Scientist: A phenylalanine juts from a helix of our target, the CRISPR-associated endonuclease Cas2 from Dialister micraerophilus. The binder is an antibody Fv, numbered sequentially along each chain.

Target: MRVIVMFDLPTTTAEERKEYMCFRKYLIRKGYDMLQYSVYSRIVKHRDEADSCLFGLQLNIPSSGNVRVLTVTEKQYAQMKIILGKPTVTEEKVCAKELIIL

Starting design: VH: EVQLQQSGAELVKPGASVKLSCKASGYTFDDYFMHWVKQRPGRGLEWIGRIHLLYGFAKYNLKFKSKATLTVDKPSSTAYMQLSSLTSEDSAVYYCARLPSDDPDDKDYWGQGTTLTVSS VL: QAVVTQESALTTSPGETVTLTCRSSTGIVKWIILVNWVQEKPRHLFTGLIGGLNKRIPGVPARFSGSLIGNKAALTITGAQTEDEAIYFCALENAKGSVFGGGTKLTVL

Computed backbone of the complex, before any changes:
Amino acid sequence: MRVIVMFDLPTTTAEERKEYMCFRKYLIRKGYDMLQYSVYSRIVKHRDEADSCLFGLQLNIPSSGNVRVLTVTEKQYAQMKIILGKPTVTEEKVCAKELIIL
Amino acid sequence: EVQLQQSGAELVKPGASVKLSCKASGYTFDDYFMHWVKQRPGRGLEWIGRIHLLYGFAKYNLKFKSKATLTVDKPSSTAYMQLSSLTSEDSAVYYCARLPSDDPDDKDYWGQGTTLTVSS
Amino acid sequence: QAVVTQESALTTSPGETVTLTCRSSTGIVKWIILVNWVQEKPRHLFTGLIGGLNKRIPGVPARFSGSLIGNKAALTITGAQTEDEAIYFCALENAKGSVFGGGTKLTVL
């Protein structure tokens, strides 16, 4: 399973930029891989681990902006179409043959 | 070996301000939050707010937003809470704590508490 | 504005199973509200027991477990020991901050 985090965070003030950097660093520390700007994914083994990700995100959520979380199966993730660009380095190592590149 | 050492007891007059400190040792003081908690006898615990130890941004309980100011000094590994316009309602024991996170390997840590007495 | 309610006091005996509860006036929504349990022993000795909902903090005895029972968070002590005599606080945390309950004094006789 994959937990996908998508966000749109304000960065106009210094405080907002600090919260943005903190949130991004949190995602990287927890094993999320950046798919593209403001879109991160993490491999989880089962539903319970996916639910635990939601708890950790709540502890680290910024004070403003938008954050969305979507849990998908490996089958659903493998059906993702890369219409422009290339798989990430992490995707090449973990699931290179499962992604659809157009 | 992570320890949170809080400053000593304070006796202050109404209307004054006080700055309480919380020094961390035995641990890297960067990618965590420090929480501040108020305890009065018979009133349980009240969460005041939290501050990020690396980036210095804070979040406050609305009840305390005009009362408390949280800051951090990374070089000294010290977090601070300033309480302003003190009244007798501010007399309490104040704790700093690193509360449980979503990291299964992290333990919580609590300071020993600082007793604040506001008396005329 | 949530009000978090706990039993003021509970009494149990060594070896018994006891459950402490934590209720929010606005309800507890699984996956949105984090439930933490903290133990206070004499001389202001605070120890975290449960984080997140049901995650036991490292070094906490296995007899402590956290769960959600209906709309209430629960801390269960399976096989209480005399050393478990303490005050137990729940804290409910979301994106806006944290709210503590009033604490439950557990007596083990």
């Amino acid at each position: 399973m994959r937990v996908i985090v998508m966000f749109d965070l304000p960065t106009t003030t210094a405080e907002e930029r600090k919260e943005y950097m903190c949130f991004r660093k949190y995602l990287i520390r927890k094993g999320y891989d950046m798919l593209q700007y403001s879109v991160y994914s993490r491999i989880v083994k089962h539903r319970d681990e996916a639910d635990s990700c939601l708890f950790g995100l709540q502890l680290n959520i910024p004070s403003s902006g938008n954050v969305r979380v979507l849990t998908v199966t490996e089958k659903q993730y493998a059906q993702m179409k890369i219409i422009l660009g290339k798989p990430t380095v992490t995707e090449e190592k973990v699931c290179a043959k499962e992604l659809i590149i157009l | 070996e992570v320890q949170l050492q809080q400053s000593g007891a304070e006796l202050v007059k109404p209307g004054a301000s006080v700055k309480l400190s919380c020094k961390a040792s035995g641990y890297t003081f960067d990618d965590y939050f420090m929480h501040w908690v108020k305890q009065r006898p018979g009133r349980g615990l009240e969460w005041i707010g939290r501050i990020h130890l690396l980036y210095g941004f804070a979040k406050y309980n609305l009840k305390f937003k005009s009362k408390a100011t949280l800051t951090v000094d990374k070089p000294s590994s010290t977090a601070y809470m300033q309480l302003s316009s003190l009244t007798s309602e501010d007399s309490a024991v104040y704790y700093c704590a690193r509360l449980p996170s979503d990291d299964p390997d992290d333990k919580d840590y609590w300071g020993q508490g600082t007793t604040l007495t506001v008396s005329s | 504005q949530a009000v978090v309610t706990q039993e003021s006091a509970l009494t149990t005996s060594p070896g018994e199973t006891v459950t402490l509860t934590c209720r929010s006036s606005t309800g507890i929504v699984k996956w949105i509200i984090l439930v933490n349990w903290v133990q206070e022993k004499p001389r202001h000795l605070f120890t975290g027991l449960i984080g997140g909902l049901n995650k036991r903090i490292p070094g906490v005895p296995a007899r402590f477990s956290g769960s959600l029972i209906g709309n209430k968070a629960a801390l269960t002590i399976t096989g209480a020991q005399t050393e478990d005599e303490a005050i137990y606080f729940c804290a409910l945390e979301n994106a806006k901050g944290s709210v503590f309950g009033g604490g439950t004094k557990l007596t083990v006789l």

How does the antibody meet that ring?

Colleague: The structures and effects described here come from a computational model, and real binding may differ. The ring is target F55, which lies against light-chain W31, L34 and L53. Heavy-chain H52, Y55 and F57 gather around target C22, while heavy-chain D31 and D102 form salt bridges with target R29 and K30, respectively.

Scientist: What does heavy-chain D103A do?

Colleague: It is predicted to be deleterious. This CDR-H3 aspartate grazes target R29 and K30, so alanine may forfeit an electrostatic attraction, though the variant cannot be placed reliably.

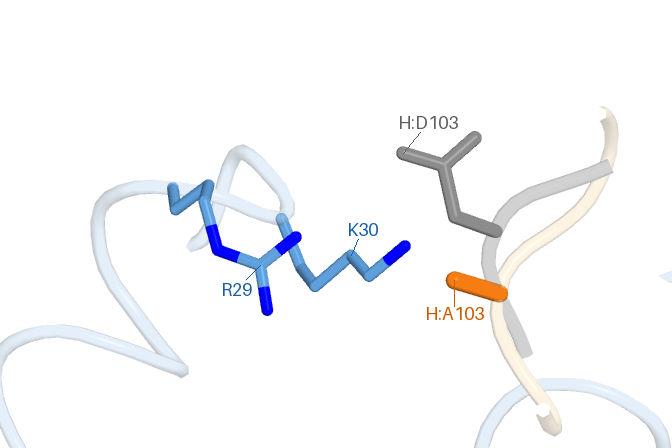
Heavy-chain D103A is overlaid on the earlier pose near target R29 and K30, with the old side chain gray, the new orange and target residues blue. Dashes in these pictures mark polar contacts in a single prediction; the text counts only contacts that most of the models share.

Scientist: And heavy-chain S101E, in the same loop?

Colleague: The modelled interaction gets weaker. Serine just reaches target L59, and a longer, charged side chain may sit poorly beside that leucine. The new contacts are uncertain.

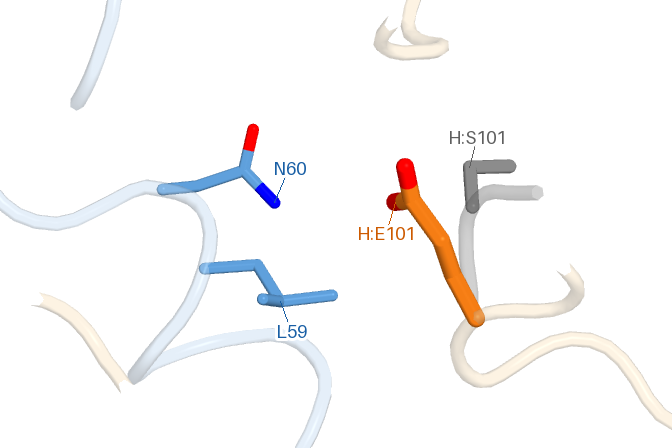
Heavy-chain S101E appears with target L59 and N60.

Scientist: What about heavy-chain Y55F, in CDR-H2?

Colleague: The calculation favors it, and it becomes the baseline. Tyrosine rests against target K18, M21 and C22; phenylalanine meets M21, C22 and K25. Dropping the hydroxyl plausibly suits a surface of sulfur-containing side chains and lysine hydrocarbon stems.

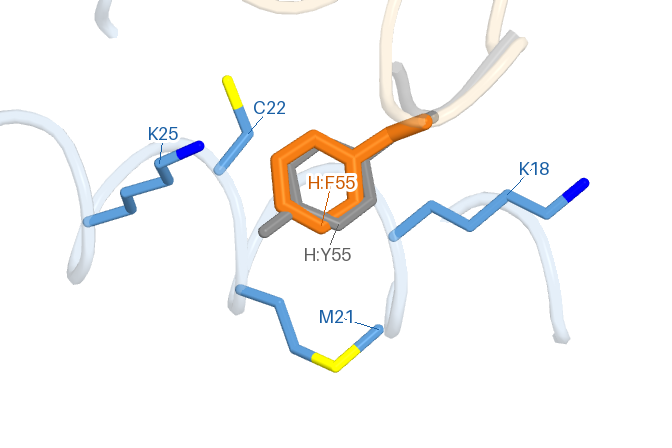
Heavy-chain Y55F is shown with target K18, M21, C22 and K25.

Scientist: Suppose heavy-chain A58L joins light-chain I32T, L34N and G52A?

Colleague: That variant is expected to be a far weaker binder, with no dependable pose. Light-chain L34, in CDR-L1, lies against target F55, Q58 and L59, while the other replaced residues only brush the target. Polar substitutions could spoil that packing, but no single mutation can be blamed.

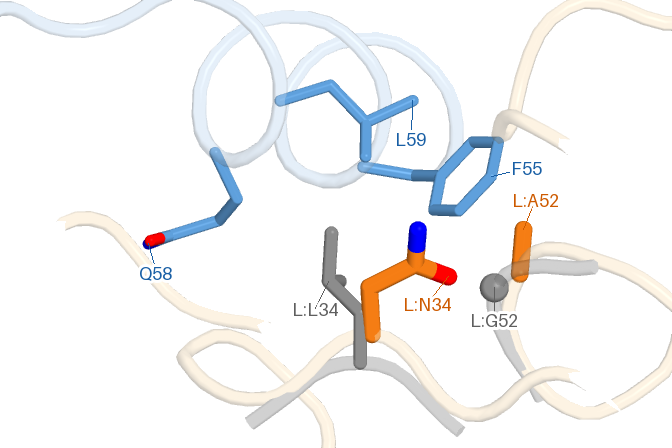
Light-chain L34N and G52A are overlaid on the earlier pose beside target F55, Q58 and L59.

Scientist: How about heavy-chain F55V and F57Y with light-chain L34M and G52R?

Colleague: The calculation disfavors them. Together the original heavy-chain rings cover target K18, E19, M21, C22 and K25, and both light-chain positions adjoin target F55. With two patches altered and the new pose unclear, the cause stays open.

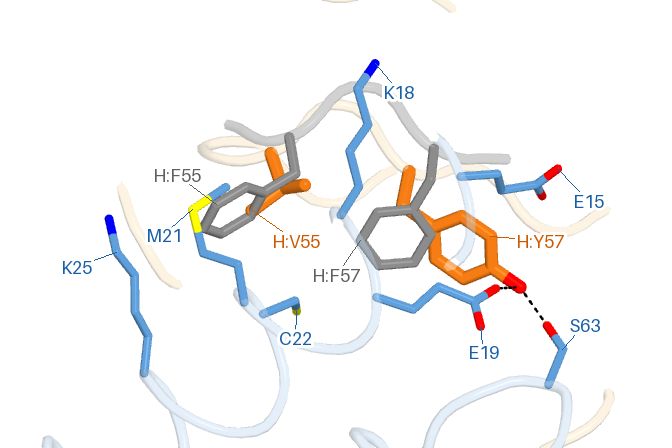
Heavy-chain F55V and F57Y appear with target residues including K18, M21 and C22.

Scientist: What happens with heavy-chain D102E?

Colleague: On this baseline, it is predicted to be strongly deleterious. The CDR-H3 aspartate hydrogen-bonds to target Y26, pairs with K30 and touches F55 and G56. Glutamate keeps the charge but adds a methylene, which may not fit in this setting; no trustworthy pose shows why.

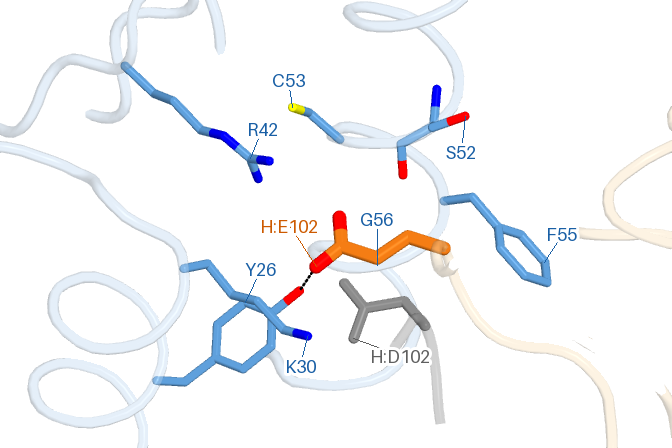
Heavy-chain D102E is drawn with target residues including Y26, K30, F55 and G56.

Scientist: And heavy-chain L54D and F57I with light-chain I32L and I33T?

Colleague: The modelled interaction gets stronger, and all four carry forward. Heavy-chain D54 forms a salt bridge with target K25, which leucine only skims. Heavy-chain I57 keeps the contacts with target K18, E19 and C22, and heavy-chain F55 gains K18. Light-chain L32 settles against target Q58, while T33 newly brushes target F55. The charge pair is an appealing explanation, but it is not isolated.

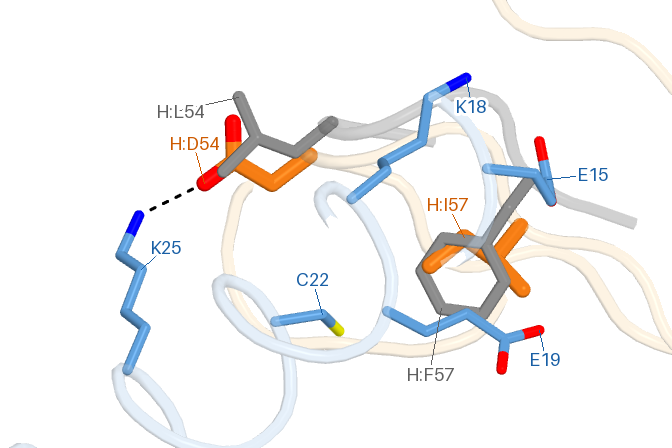
Heavy-chain F57I and L54D appear with target E15, K18, E19, C22 and K25.

Scientist: What of light-chain A95S, in CDR-L3?

Colleague: It is predicted to be neutral, so alanine stays. Either side chain rests on target I61, and the hydroxyl seems to add nothing.

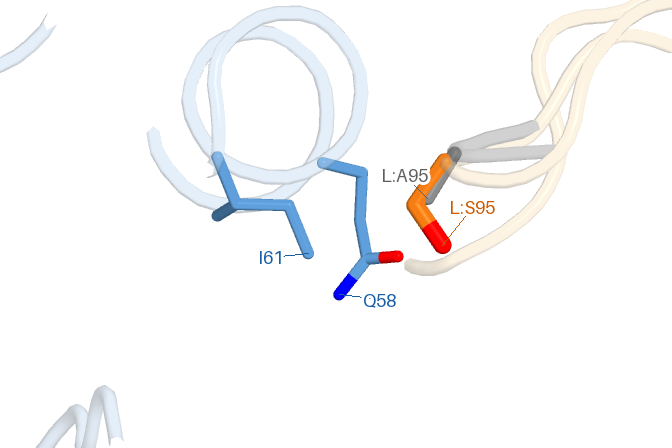
Light-chain A95S is shown beside target Q58 and I61.

Scientist: And the nearby charge reversal, light-chain E93R?

Colleague: This variant is expected to be a stronger binder and becomes the baseline. Both residues touch target L59, but elsewhere heavy-chain D103 gains salt bridges with target R29 and K30, and light-chain L53 reaches target D51. The benefit may therefore be indirect.

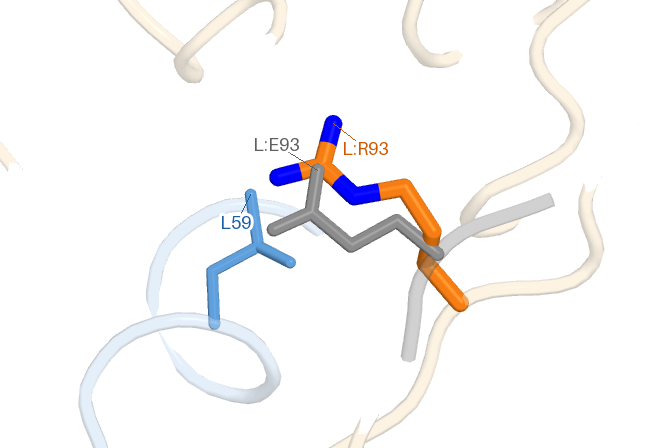
Light-chain E93R is drawn with target L59.

Scientist: What if heavy-chain I57H accompanies light-chain L34N, G52L and L53I?

Colleague: That combination is disfavored by the calculation. Heavy-chain positions 57 and 55 both lose target K18, and heavy-chain F33 loses target N60. Light-chain N34 merely grazes target F55, while L52 and I53 lean on that ring, the latter giving up target D51 and S52. Light-chain W31 gains target L54, but the losses apparently dominate.

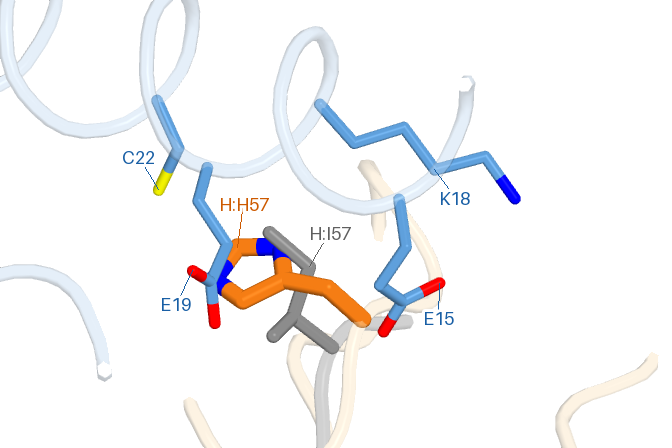
Heavy-chain I57H appears with target E15, K18, E19 and C22.

Scientist: How does heavy-chain H52M fare?

Colleague: The modelled interaction weakens. Histidine and methionine both sit against target C22 from CDR-H2, so the contacts do not explain the difference.

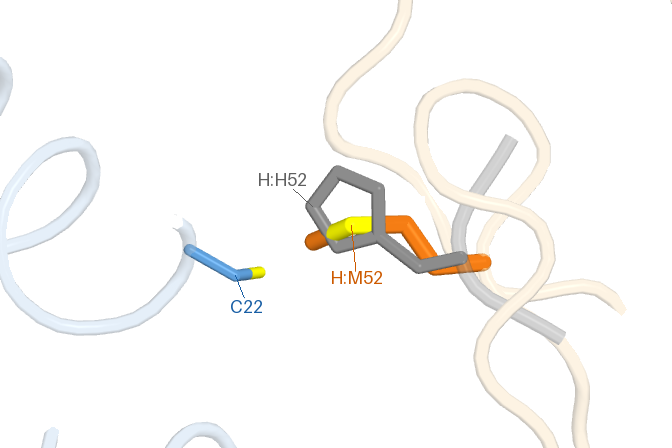
Heavy-chain H52M is shown beside target C22.

Scientist: And light-chain L34G?

Colleague: Predicted binding is about the same, and leucine stays. Glycine scarcely reaches target F55, suggesting that leucine's packing there is dispensable in this baseline.

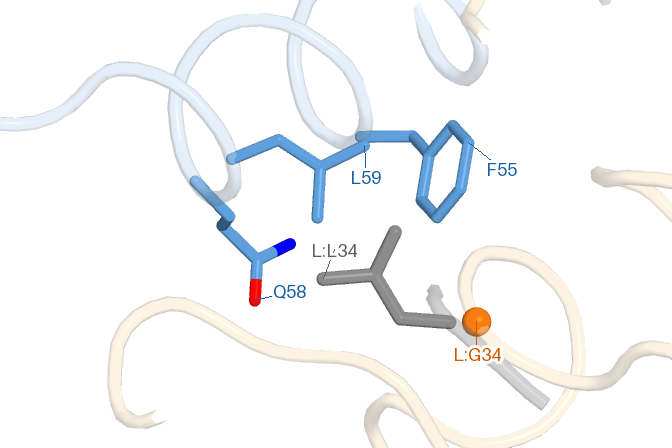
Light-chain L34G is drawn with target F55, Q58 and L59.

Scientist: What about heavy-chain D30E, in CDR-H1?

Colleague: The calculation is indifferent, so the baseline holds. A glancing contact with target K25 disappears, and light-chain L53 loses target D51, seemingly at little cost.

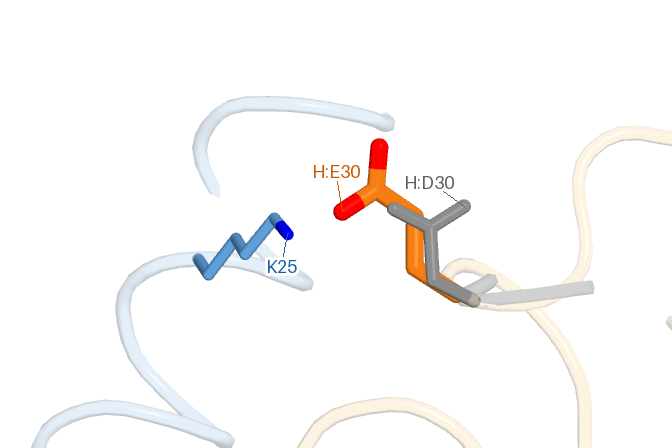
Heavy-chain D30E appears with target K25.

Scientist: Suppose heavy-chain F55Y, I57A and D103G come with light-chain R93G?

Colleague: The modelled interaction gets much weaker, and the antibody shifts. Heavy-chain Y55 loses target K18, A57 loses target E19 and C22, and G103 cannot bridge to target R29 or K30. Light-chain G93 lets go of target L59, and contacts with target G56 and S52 lapse elsewhere. Trimming several side chains probably sacrifices both packing and charge pairing, though their shares cannot be separated.

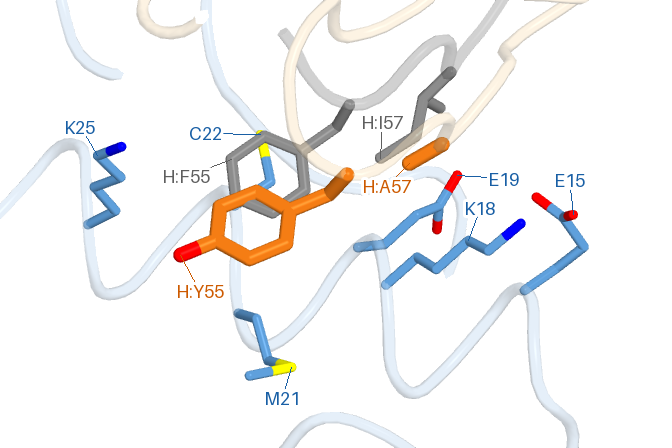
Heavy-chain F55Y and I57A are shown with target E15, K18, E19, M21, C22 and K25.

Scientist: What does heavy-chain D102E do on the present baseline?

Colleague: Here it is predicted to be beneficial, and it is kept. Glutamate preserves the bonds to target Y26 and K30, adds a backbone hydrogen bond with S52, and lies against target S52, F55 and G56. Light-chain L53 gains target D48, although heavy-chain D103 loses its bridge to target R29. The intervening mutations may position the loop so that the extra length now fits.

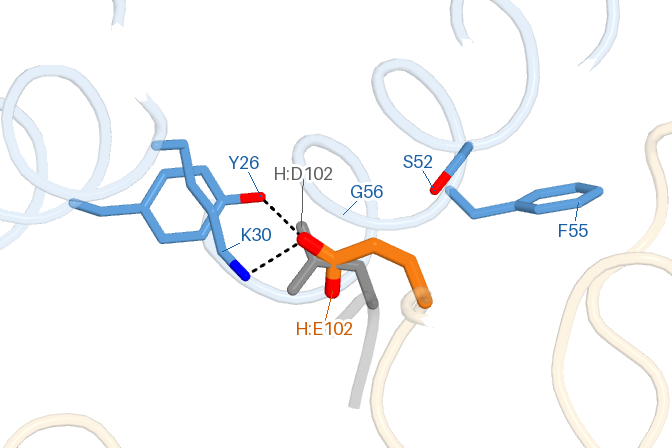
Heavy-chain D102E appears with target Y26, K30, S52, F55 and G56.

Scientist: Which design comes out best overall?

Colleague: The one carrying heavy-chain L54D, Y55F, F57I and D102E with light-chain I32L, I33T and E93R. It is expected to be a far stronger binder than the start, with moderate confidence in its modelled interface.

Final design: VH: EVQLQQSGAELVKPGASVKLSCKASGYTFDDYFMHWVKQRPGRGLEWIGRIHLDFGIAKYNLKFKSKATLTVDKPSSTAYMQLSSLTSEDSAVYYCARLPSEDPDDKDYWGQGTTLTVSS VL: QAVVTQESALTTSPGETVTLTCRSSTGIVKWLTLVNWVQEKPRHLFTGLIGGLNKRIPGVPARFSGSLIGNKAALTITGAQTEDEAIYFCALRNAKGSVFGGGTKLTVL

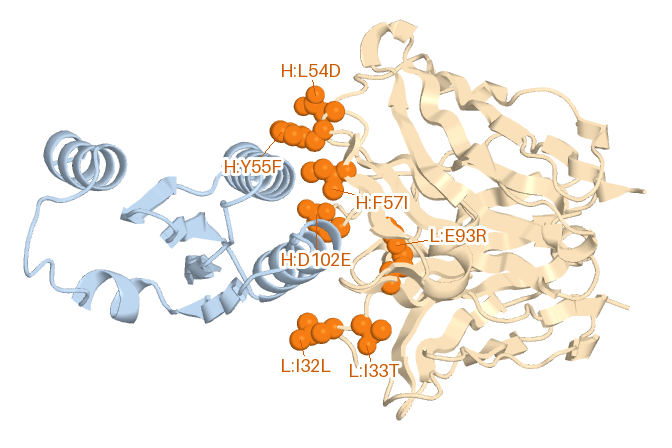
The final complex shows the target in pale blue and the binder in pale orange, with mutated side chains as orange spheres.

Scientist: So what does this target want from a binder?

Colleague: The predictions favor acids facing its basic residues: heavy-chain D54 at target K25, D31 at target R29, and E102 and D103 at target K30, with E102 also bonding to target Y26. Around target C22, they favor heavy-chain H52 and the nonpolar F55 and I57. On the other helix, light-chain W31 and L53 supply hydrophobic packing in the stretch from target D48 to F55, and light-chain 93 does better as arginine than glutamate beside target L59. Light-chain 34 tolerates glycine, and 95 tolerates serine.

The predictions argue against removing the acid at heavy-chain 103, placing glutamate at heavy-chain 101 or methionine at heavy-chain 52, and shrinking several contact residues together. At heavy-chain 102, the preferred length of the acid depends on the rest of the antibody.